Biochemist: The target is ATP synthase subunit delta from Bdellovibrionales, possibly only one domain of it. Everything said here about structure and binding is computed, and none of it has been measured.

Target sequence: MKKTKLAQTYSKAYYSLAMEQACIKEVLKDCNNLLALFEKEPSFLLFFDNQVSSIKKQKQALQVVLDKFSFHTVTKNFLSLLLENKRFFLIKNIISLLFLLQNEHNKILKGSVISVASLSDLEKKQLETALVDQFKANVTLEYKQDPSLAEGFIVRIAGHTLNTSFNNKIDNLNKHIKRNLSF

Starting binder sequence: SRREVERKIRKAARLIRRVRNPKGRRFVSGRLRRIIASLSSESDETLMIRLTILLIFIVVLIENNDDD

Computed backbone of the complex, before any changes:
């Protein structure tokens, strides 16, 4: 597995845990503080990459530093896991990807829906909910009618184009989205 | 403060002598020398952070001398 792919896996796990525990703000602050400490004192990273001491000593030292600088428990547990798995060298990459995940989460995605017939308010709500679930982001949709379409409706969002069959029901769209996400 | 920075440097130098592991002692000695070399170019706040981290590593290396 390539370093970038592995760092992505860890950053997604860290982000999900922070969101689940409702502490994403604290985790982001901790990540900024970590980067600042790494810049000010490079031995903070070097101690954990070298054969200077045993893994037991490394875990003890990490815990004392994180306690001294008042890091959140989720951050401390995550960093201890990285150290235990011998992945601490990925920490800068993981933090960088975590900030990218937060930026993507805060995005409002703009899209358009072109349909042969007007969608009901319920259909619009169901479509927006499905897209929010798929893209993990807030969505703003512009609705247009185009009677010249041969069929259904077309959704364009985030560089994707989804085209549905003659039956423009939200159930059909949900099935379409689920099939496309099962990769 | 500069006085507190100098106190921590003296403490670190004293404690390093108690680190039995030669690789560990060389590591923390080298880091202390780099901190001393930067006394004129870095703020006292930054020096205090660097020394705090270094002192933690020195103490951990001393407390586990018999593990090696």
């Amino acid at each position: 597995m390539k370093k970038t792919k592995l760092a992505q896996t860890y950053s997604k796990a860290y982000y999900s845990l922070a969101m689940e525990q409702a502490c994403i703000k604290e985790v982001l602050k901790d990540c900024n503080n970590l980067l600042a400490l790494f810049e000010k004192e490079p031995s903070f990273l070097l101690f954990f990459d070298n054969q200077v001491s045993s893994i037991k000593k490394q875990k003890q030292a990490l815990q004392v530093v994180l306690d001294k600088f008042s890091f959140h428990t989720v951050t401390k547990n995550f960093l201890s896991l990285l150290l235990e798995n011998k992945r601490f060298f990925l920490i800068k990459n993981i933090i960088s990807l975590l900030f990218l995940l937060q930026n993507e989460h805060n995005k409002i995605l703009k899209g358009s829906v072109i349909s042969v017939a007007s969608l009901s308010d319920l259909e619009k709500k169901q479509l927006e909910t499905a897209l929010v679930d798929q893209f993990k982001a807030n969505v703003t949709l512009e609705y247009k009618q185009d009677p010249s379409l041969a069929e259904g409706f077309i959704v364009r969002i985030a560089g994707h184009t989804l085209n549905t069959s003659f039956n423009n029901k939200i159930d059909n769209l949900n099935k379409h989205i689920k099939r496309n996400l099962s990769f | 403060s500069r006085r507190e920075v100098e106190r921590k440097i003296r403490k670190a130098a004293r404690l390093i002598r108690r680190v039995r592991n030669p690789k560990g002692r060389r590591f923390v000695s080298g880091r202390l020398r780099r901190i001393i070399a930067s006394l004129s170019s870095e703020s006292d706040e930054t020096l205090m952070i660097r020394l705090t981290i270094l002192l933690i590593f020195i103490v951990v290396l001393i407390e586990n001398n018999d593990d090696d």

The first variant joins F27V, on the binder's helix 2, with R50D, on its helix 3. How does it fare?

Structural biologist: F27V+R50D is predicted to be severely damaging, so the template stays as it is. In the template, F27 packs against the target's S43, L46, F47 and V52, while R50 forms a salt bridge with the target's E41 and its side chain hydrogen-bonds to the backbone of K40. The variant has no reliable predicted placement, so its new contacts are unknown. D50 would set an acid near the acidic E41, a likely problem, but the pair doesn't show which replacement costs more.

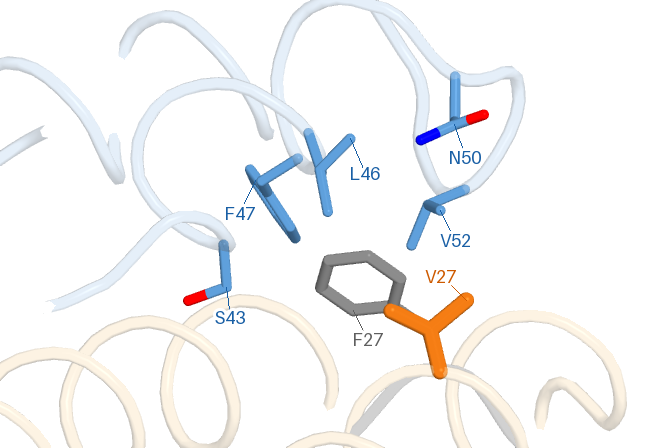
Close-up of F27V laid onto the earlier design's pose, with the old side chain gray, the new one orange and the target's S43, L46, F47, N50 and V52 blue. Dashes in these pictures mark polar contacts in a single prediction; the text follows the consensus of the predictions, so the two can differ.

Biochemist: Next is F57M+L61F, two hydrophobic swaps a turn apart on helix 3.

Structural biologist: This variant ranks far lower in the predictions, and the template is kept. F57 touches the target's S43, F44, F47, F48 and A61, and L61 rests on F47. Once again the model finds no dependable pose. One possible reason is that M57 lacks the aromatic ring that sits among those phenylalanines, though L61F changes at the same time and could share the blame.

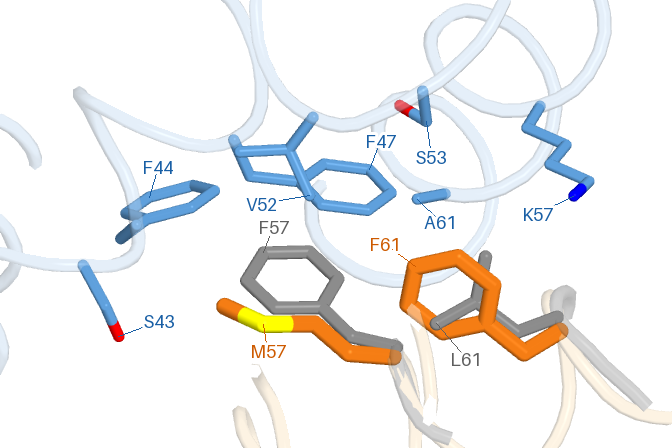
Close-up of F57M and L61F beside the target's S43, F44, F47, V52, S53, K57 and A61.

Biochemist: What about I53L on helix 3 with N64Q in the loop that follows it?

Structural biologist: I53L+N64Q is predicted to weaken binding, though less drastically, and isn't adopted. I53 packs on the target's E41 and F69; L53 keeps E41 but trades F69 for V65. N64 has a backbone hydrogen bond to K57 and another hydrogen bond to Q60. Q64 gives up both, bonding instead to the backbone of S54 and packing on S53 and K57. The binder's E63 gains a salt bridge with K57, while F57 loses S43. The new contacts seem not to repay the lost ones, but the two replacements can't be separated.

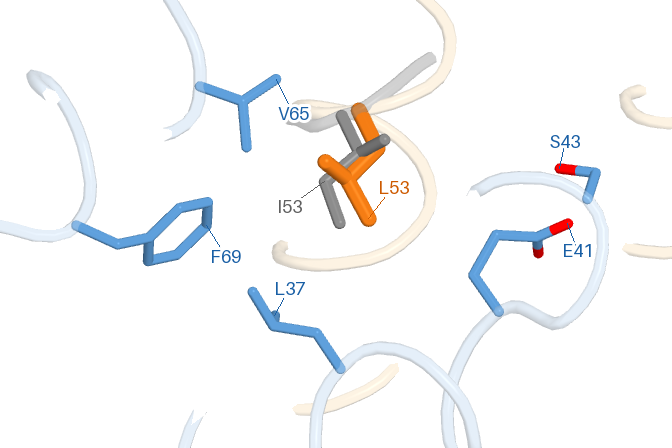
Close-up of I53L beside the target's L37, E41, S43, V65 and F69.

Biochemist: Now F57L on helix 3, paired with N65D in the loop.

Structural biologist: F57L+N65D is predicted to be advantageous, and both replacements enter the template. L57 is smaller and keeps only S43 and F47 of the five target residues F57 touched. N65 had no steady contact with the target, whereas D65 hydrogen-bonds to S54 and packs on K57. An acid near a lysine is plausibly favorable, which may help offset the lost packing, but neither replacement is tested alone.

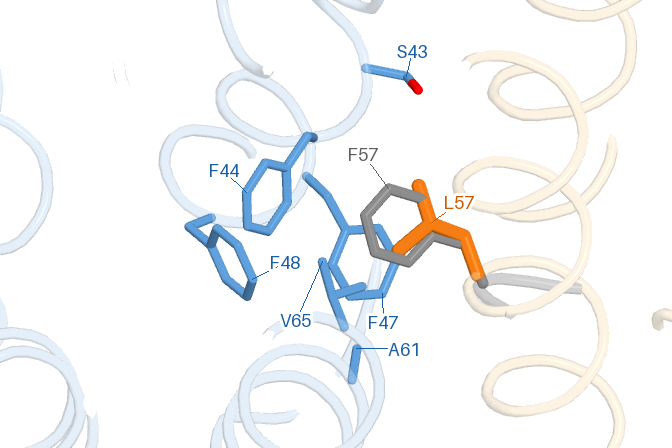
Close-up of F57L beside the target's S43, F44, F47, F48, A61 and V65.

Biochemist: I56E, on helix 3, comes alone. What does a charge do there?

Structural biologist: It is predicted to weaken binding, and I56 stays. I56 packs on the target's V64, V65 and K68. E56 gains a salt bridge with K68 and still touches V64, but loses V65. The likely reading is that one ion pair doesn't pay for placing a charge beside two valines.

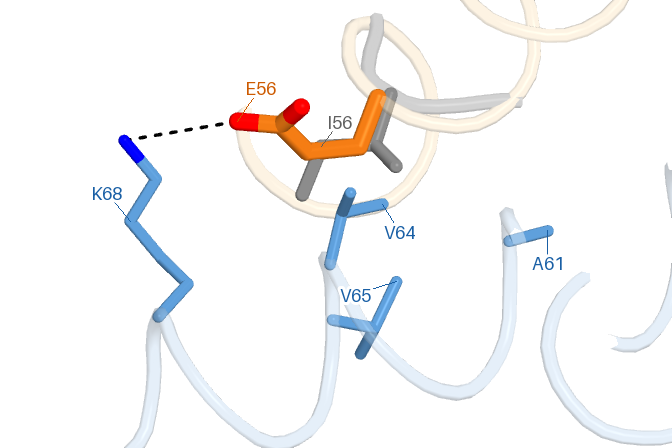
Close-up of I56E beside the target's A61, V64, V65 and K68.

Biochemist: Then F27E on helix 2, together with I56V on helix 3.

Structural biologist: F27E+I56V ranks far lower by prediction, leaving the template unchanged. F27 still covers the target's S43, L46, F47 and V52, and I56 still lies on V64, V65 and K68. No trustworthy pose comes back. A charged E27 would suit L46, F47 and V52 poorly, so it is a reasonable suspect, but I56V isn't cleared.

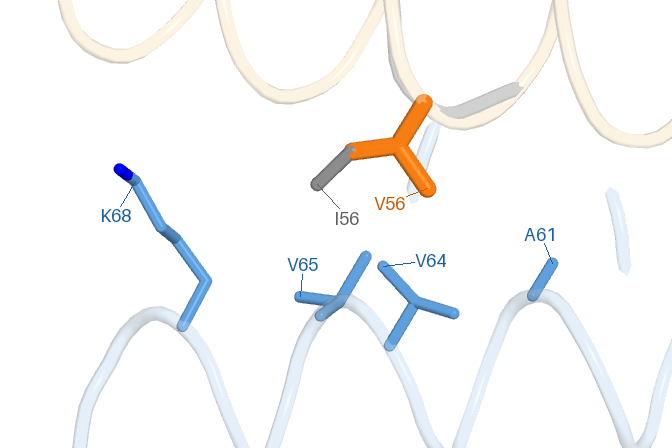
Close-up of I56V laid onto the earlier design's pose, beside the target's A61, V64, V65 and K68.

Biochemist: N21F, in the loop before helix 2, is joined to I53R on helix 3.

Structural biologist: The pair is predicted to be highly damaging and is dropped. N21 makes only a marginal contact with the target's V52, while I53 packs on E41, F44 and F69. R53 could in principle pair with E41, but it would also bring a charge up to two phenylalanines, which may be the greater cost. With no confident placement and two changes at once, that remains a guess.

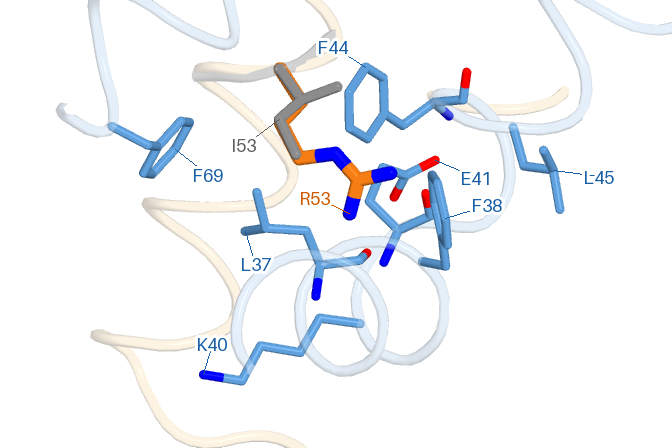
Close-up of I53R laid onto the earlier design's pose, beside the target's L37, F38, K40, E41, F44, L45 and F69.

Biochemist: R31I, on helix 2, is a single replacement of a charged side chain by a greasy one.

Structural biologist: R31I is predicted to strengthen binding and becomes part of the template. R31 had a salt bridge with the target's E41 in the starting design, but in the current template it only packs on S43. I31 packs on S43 too, and the binder's L57 loses its own touch on that serine. The contacts don't account for the gain; perhaps little is lost when a charge without a partner goes.

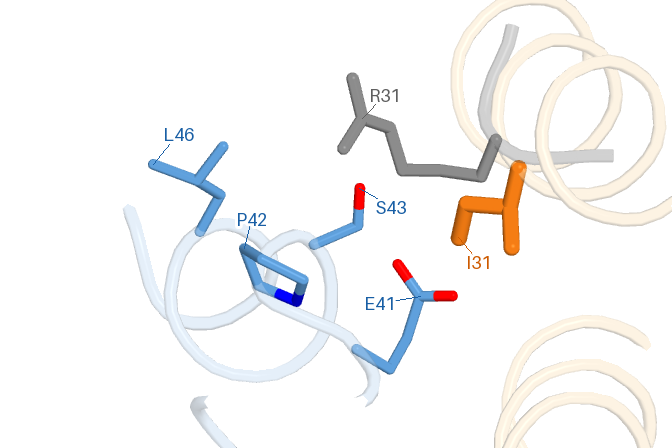
Close-up of R31I beside the target's E41, P42, S43 and L46.

Biochemist: R50M and V60Q come together, both on helix 3.

Structural biologist: R50M+V60Q is predicted to be severely damaging, so R50 and V60 remain. R50 holds the salt bridge with the target's E41 and the side-chain hydrogen bond to the backbone of K40; V60 packs on K57, Q60 and A61. The model gives no usable pose. Uncharged M50 can't form that salt bridge, which is a likely loss, although V60Q may contribute.

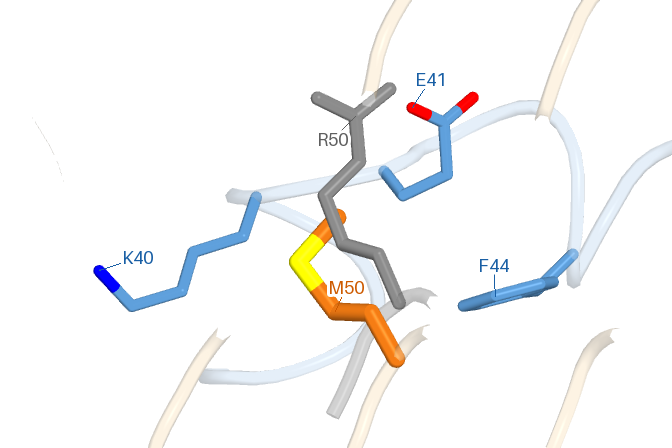
Close-up of R50M beside the target's K40, E41 and F44.

Biochemist: And L57V+L61N, again on helix 3?

Structural biologist: Much lower in the predicted ranking, and not carried forward. Both leucines pack on the target's F47, and L61 also has a backbone hydrogen bond to K57. The variant's own contacts can't be read, as its placement is unreliable. V57 is smaller and N61 is polar, so both probably offer F47 less greasy surface; the split between them is unknown.

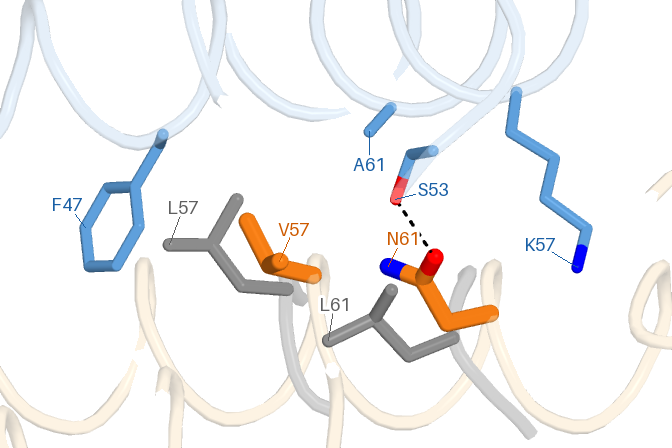
Close-up of L57V and L61N beside the target's F47, S53, K57 and A61.

Biochemist: F27D on helix 2 is combined with I56L on helix 3.

Structural biologist: F27D+I56L is predicted to be very damaging, and the template stands. F27 packs on the target's S43, L46, F47 and V52, and I56 on V64, V65 and K68. The prediction settles on no clear pose. As with E27, an acid facing L46, F47 and V52 is a plausible cause, but I56L is never tried without a change at 27.

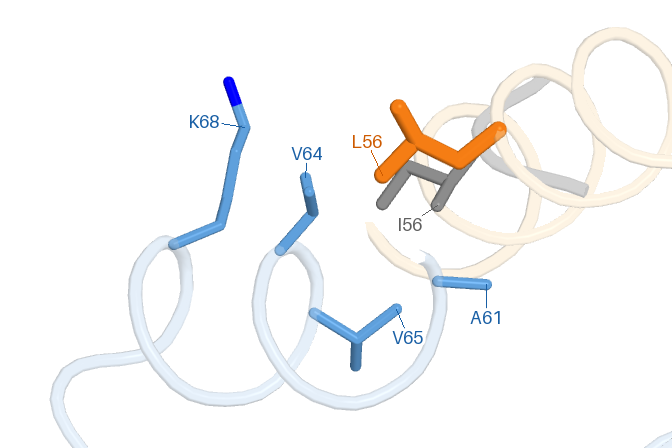
Close-up of I56L beside the target's A61, V64, V65 and K68.

Biochemist: I53N, on helix 3, is made on its own.

Structural biologist: This one replacement is predicted to be severely damaging, and I53 is retained. In the present template I53 packs on the target's E41 and F44. N53 yields no confident pose, but here nothing else has changed, so the harm belongs to this position. A polar side chain probably makes a poor neighbor for F44.

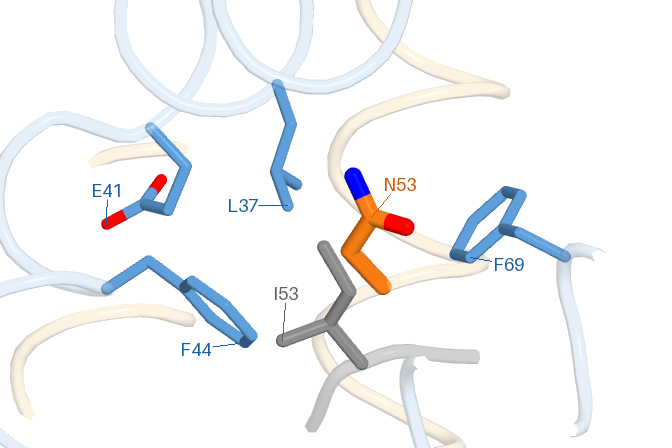
Close-up of I53N beside the target's L37, E41, F44 and F69.

Biochemist: I56T and L61F, both on helix 3, form the next variant.

Structural biologist: I56T+L61F ranks higher in the predictions, and both replacements are carried forward. T56 keeps the target's V64 and V65 but lets go of K68, which the binder's T52 also loses. F61 packs on F47 and K57, though the backbone hydrogen bond from L61 to K57 is no longer seen. N64 gains packing on K57 and a hydrogen bond to Q60. The larger aromatic at 61 may help by covering more of the target, but the credit is shared.

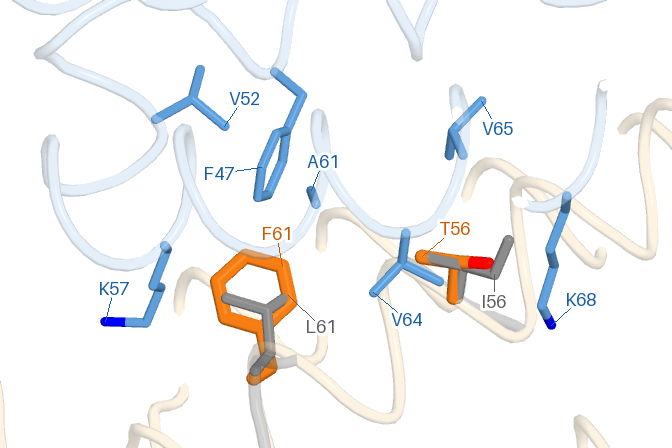
Close-up of I56T and L61F beside the target's F47, V52, K57, A61, V64, V65 and K68.

Biochemist: I58V is paired with F61W, once more on helix 3.

Structural biologist: I58V+F61W is predicted to be advantageous, and the template takes up both. Position 58 has no steady target contact before or after. F61 packs on the target's F47 and K57; W61 keeps both and adds V52. The bigger aromatic surface is the likelier source of the gain, but I58V isn't ruled out.

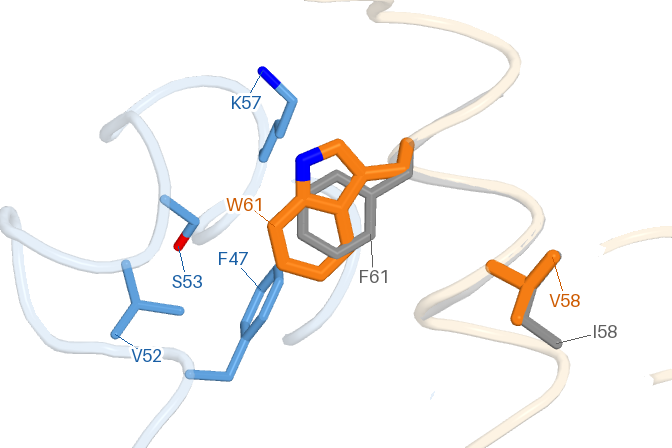
Close-up of I58V and F61W beside the target's F47, V52, S53 and K57.

Biochemist: I31K, on helix 2, goes with N64F in the loop.

Structural biologist: I31K+N64F is predicted to be severely damaging, so I31 and N64 stay. I31 packs on the target's S43. N64 packs on K57, hydrogen-bonds to it through its backbone, and has another hydrogen bond to Q60. The variant has no pose worth interpreting. F64 lacks a polar side chain to offer Q60, and K31 restores a positive charge; either could matter.

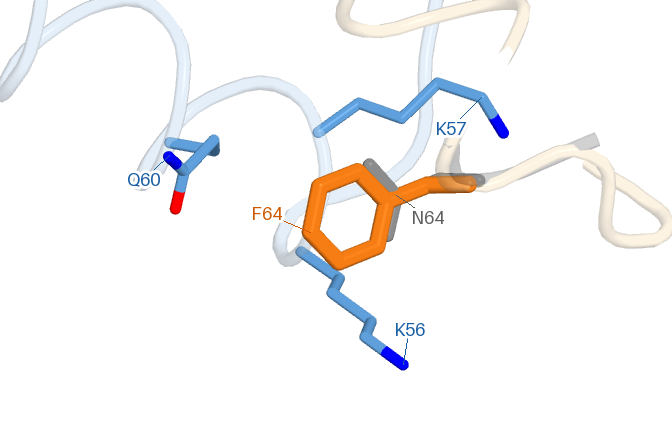
Close-up of N64F beside the target's K56, K57 and Q60.

Biochemist: What of F27I on helix 2 with D66T in the loop?

Structural biologist: F27I+D66T ranks far lower in the predictions and is rejected. F27 packs on the target's S43, L46, F47 and V52, whereas D66 has no steady contact with the target. No firm pose emerges. I27 is still greasy but lacks the aromatic ring, which may be what counts, though D66T isn't excluded.

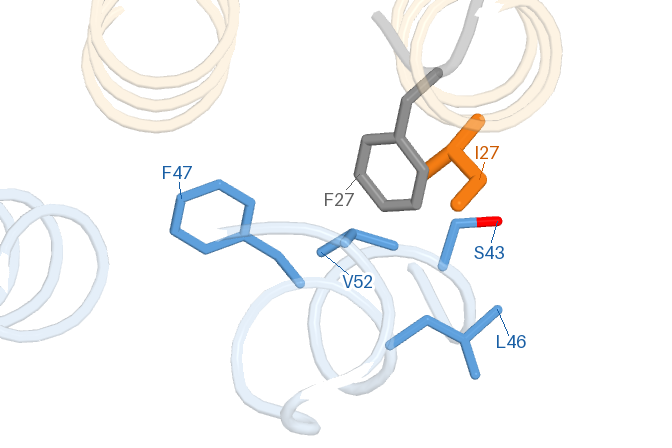
Close-up of F27I beside the target's S43, L46, F47 and V52.

Biochemist: Which design stands as the overall best?

Structural biologist: The template left by I58V+F61W. It differs from the start by R31I, I56T, F57L, I58V, L61W and N65D, and is predicted to rank far higher.

Final binder sequence: SRREVERKIRKAARLIRRVRNPKGRRFVSGILRRIIASLSSESDETLMIRLTILLTLVVVWIENDDDD

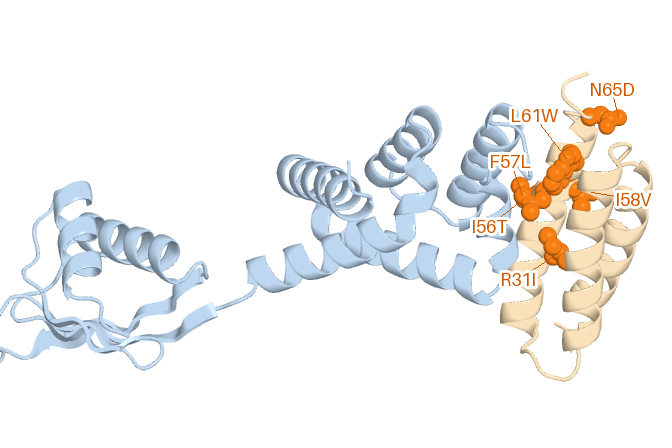
The whole final complex, with the target pale blue, the binder pale orange and the side chains that differ from the start as orange spheres.

Biochemist: What, then, does this target want from a binder?

Structural biologist: The predictions favor a greasy, partly aromatic face on helices 2 and 3, edged with a few polar contacts. At 27, keep phenylalanine against the target's S43, L46, F47 and V52: V, I, E and D all accompany severe predicted losses, though always with a second replacement. At 53, keep isoleucine near L37, E41 and F44. I53N alone is severely damaging, and the variants with L or R there also rank lower.

Position 61 favors a large aromatic against F47, V52 and K57, provided its neighbors suit it, since L61F fails beside M57 but does well beside L57 and T56. At 57, leucine on F47 works in the final design. At 56, a small side chain that keeps V64 and V65 is preferred to a charged one, and I56E shows that a salt bridge with K68 isn't enough. At 31, isoleucine is predicted to beat arginine.

For the polar contacts, keep R50 for E41 and the backbone of K40, and N64 for K57 and Q60. Changes at either always rank lower, but never alone. Acids in the end loop can suit K57: D67 forms a salt bridge with it in the final design, while D65's earlier contacts are no longer seen there. Above all, avoid putting charged or polar side chains against the target's hydrophobic patches.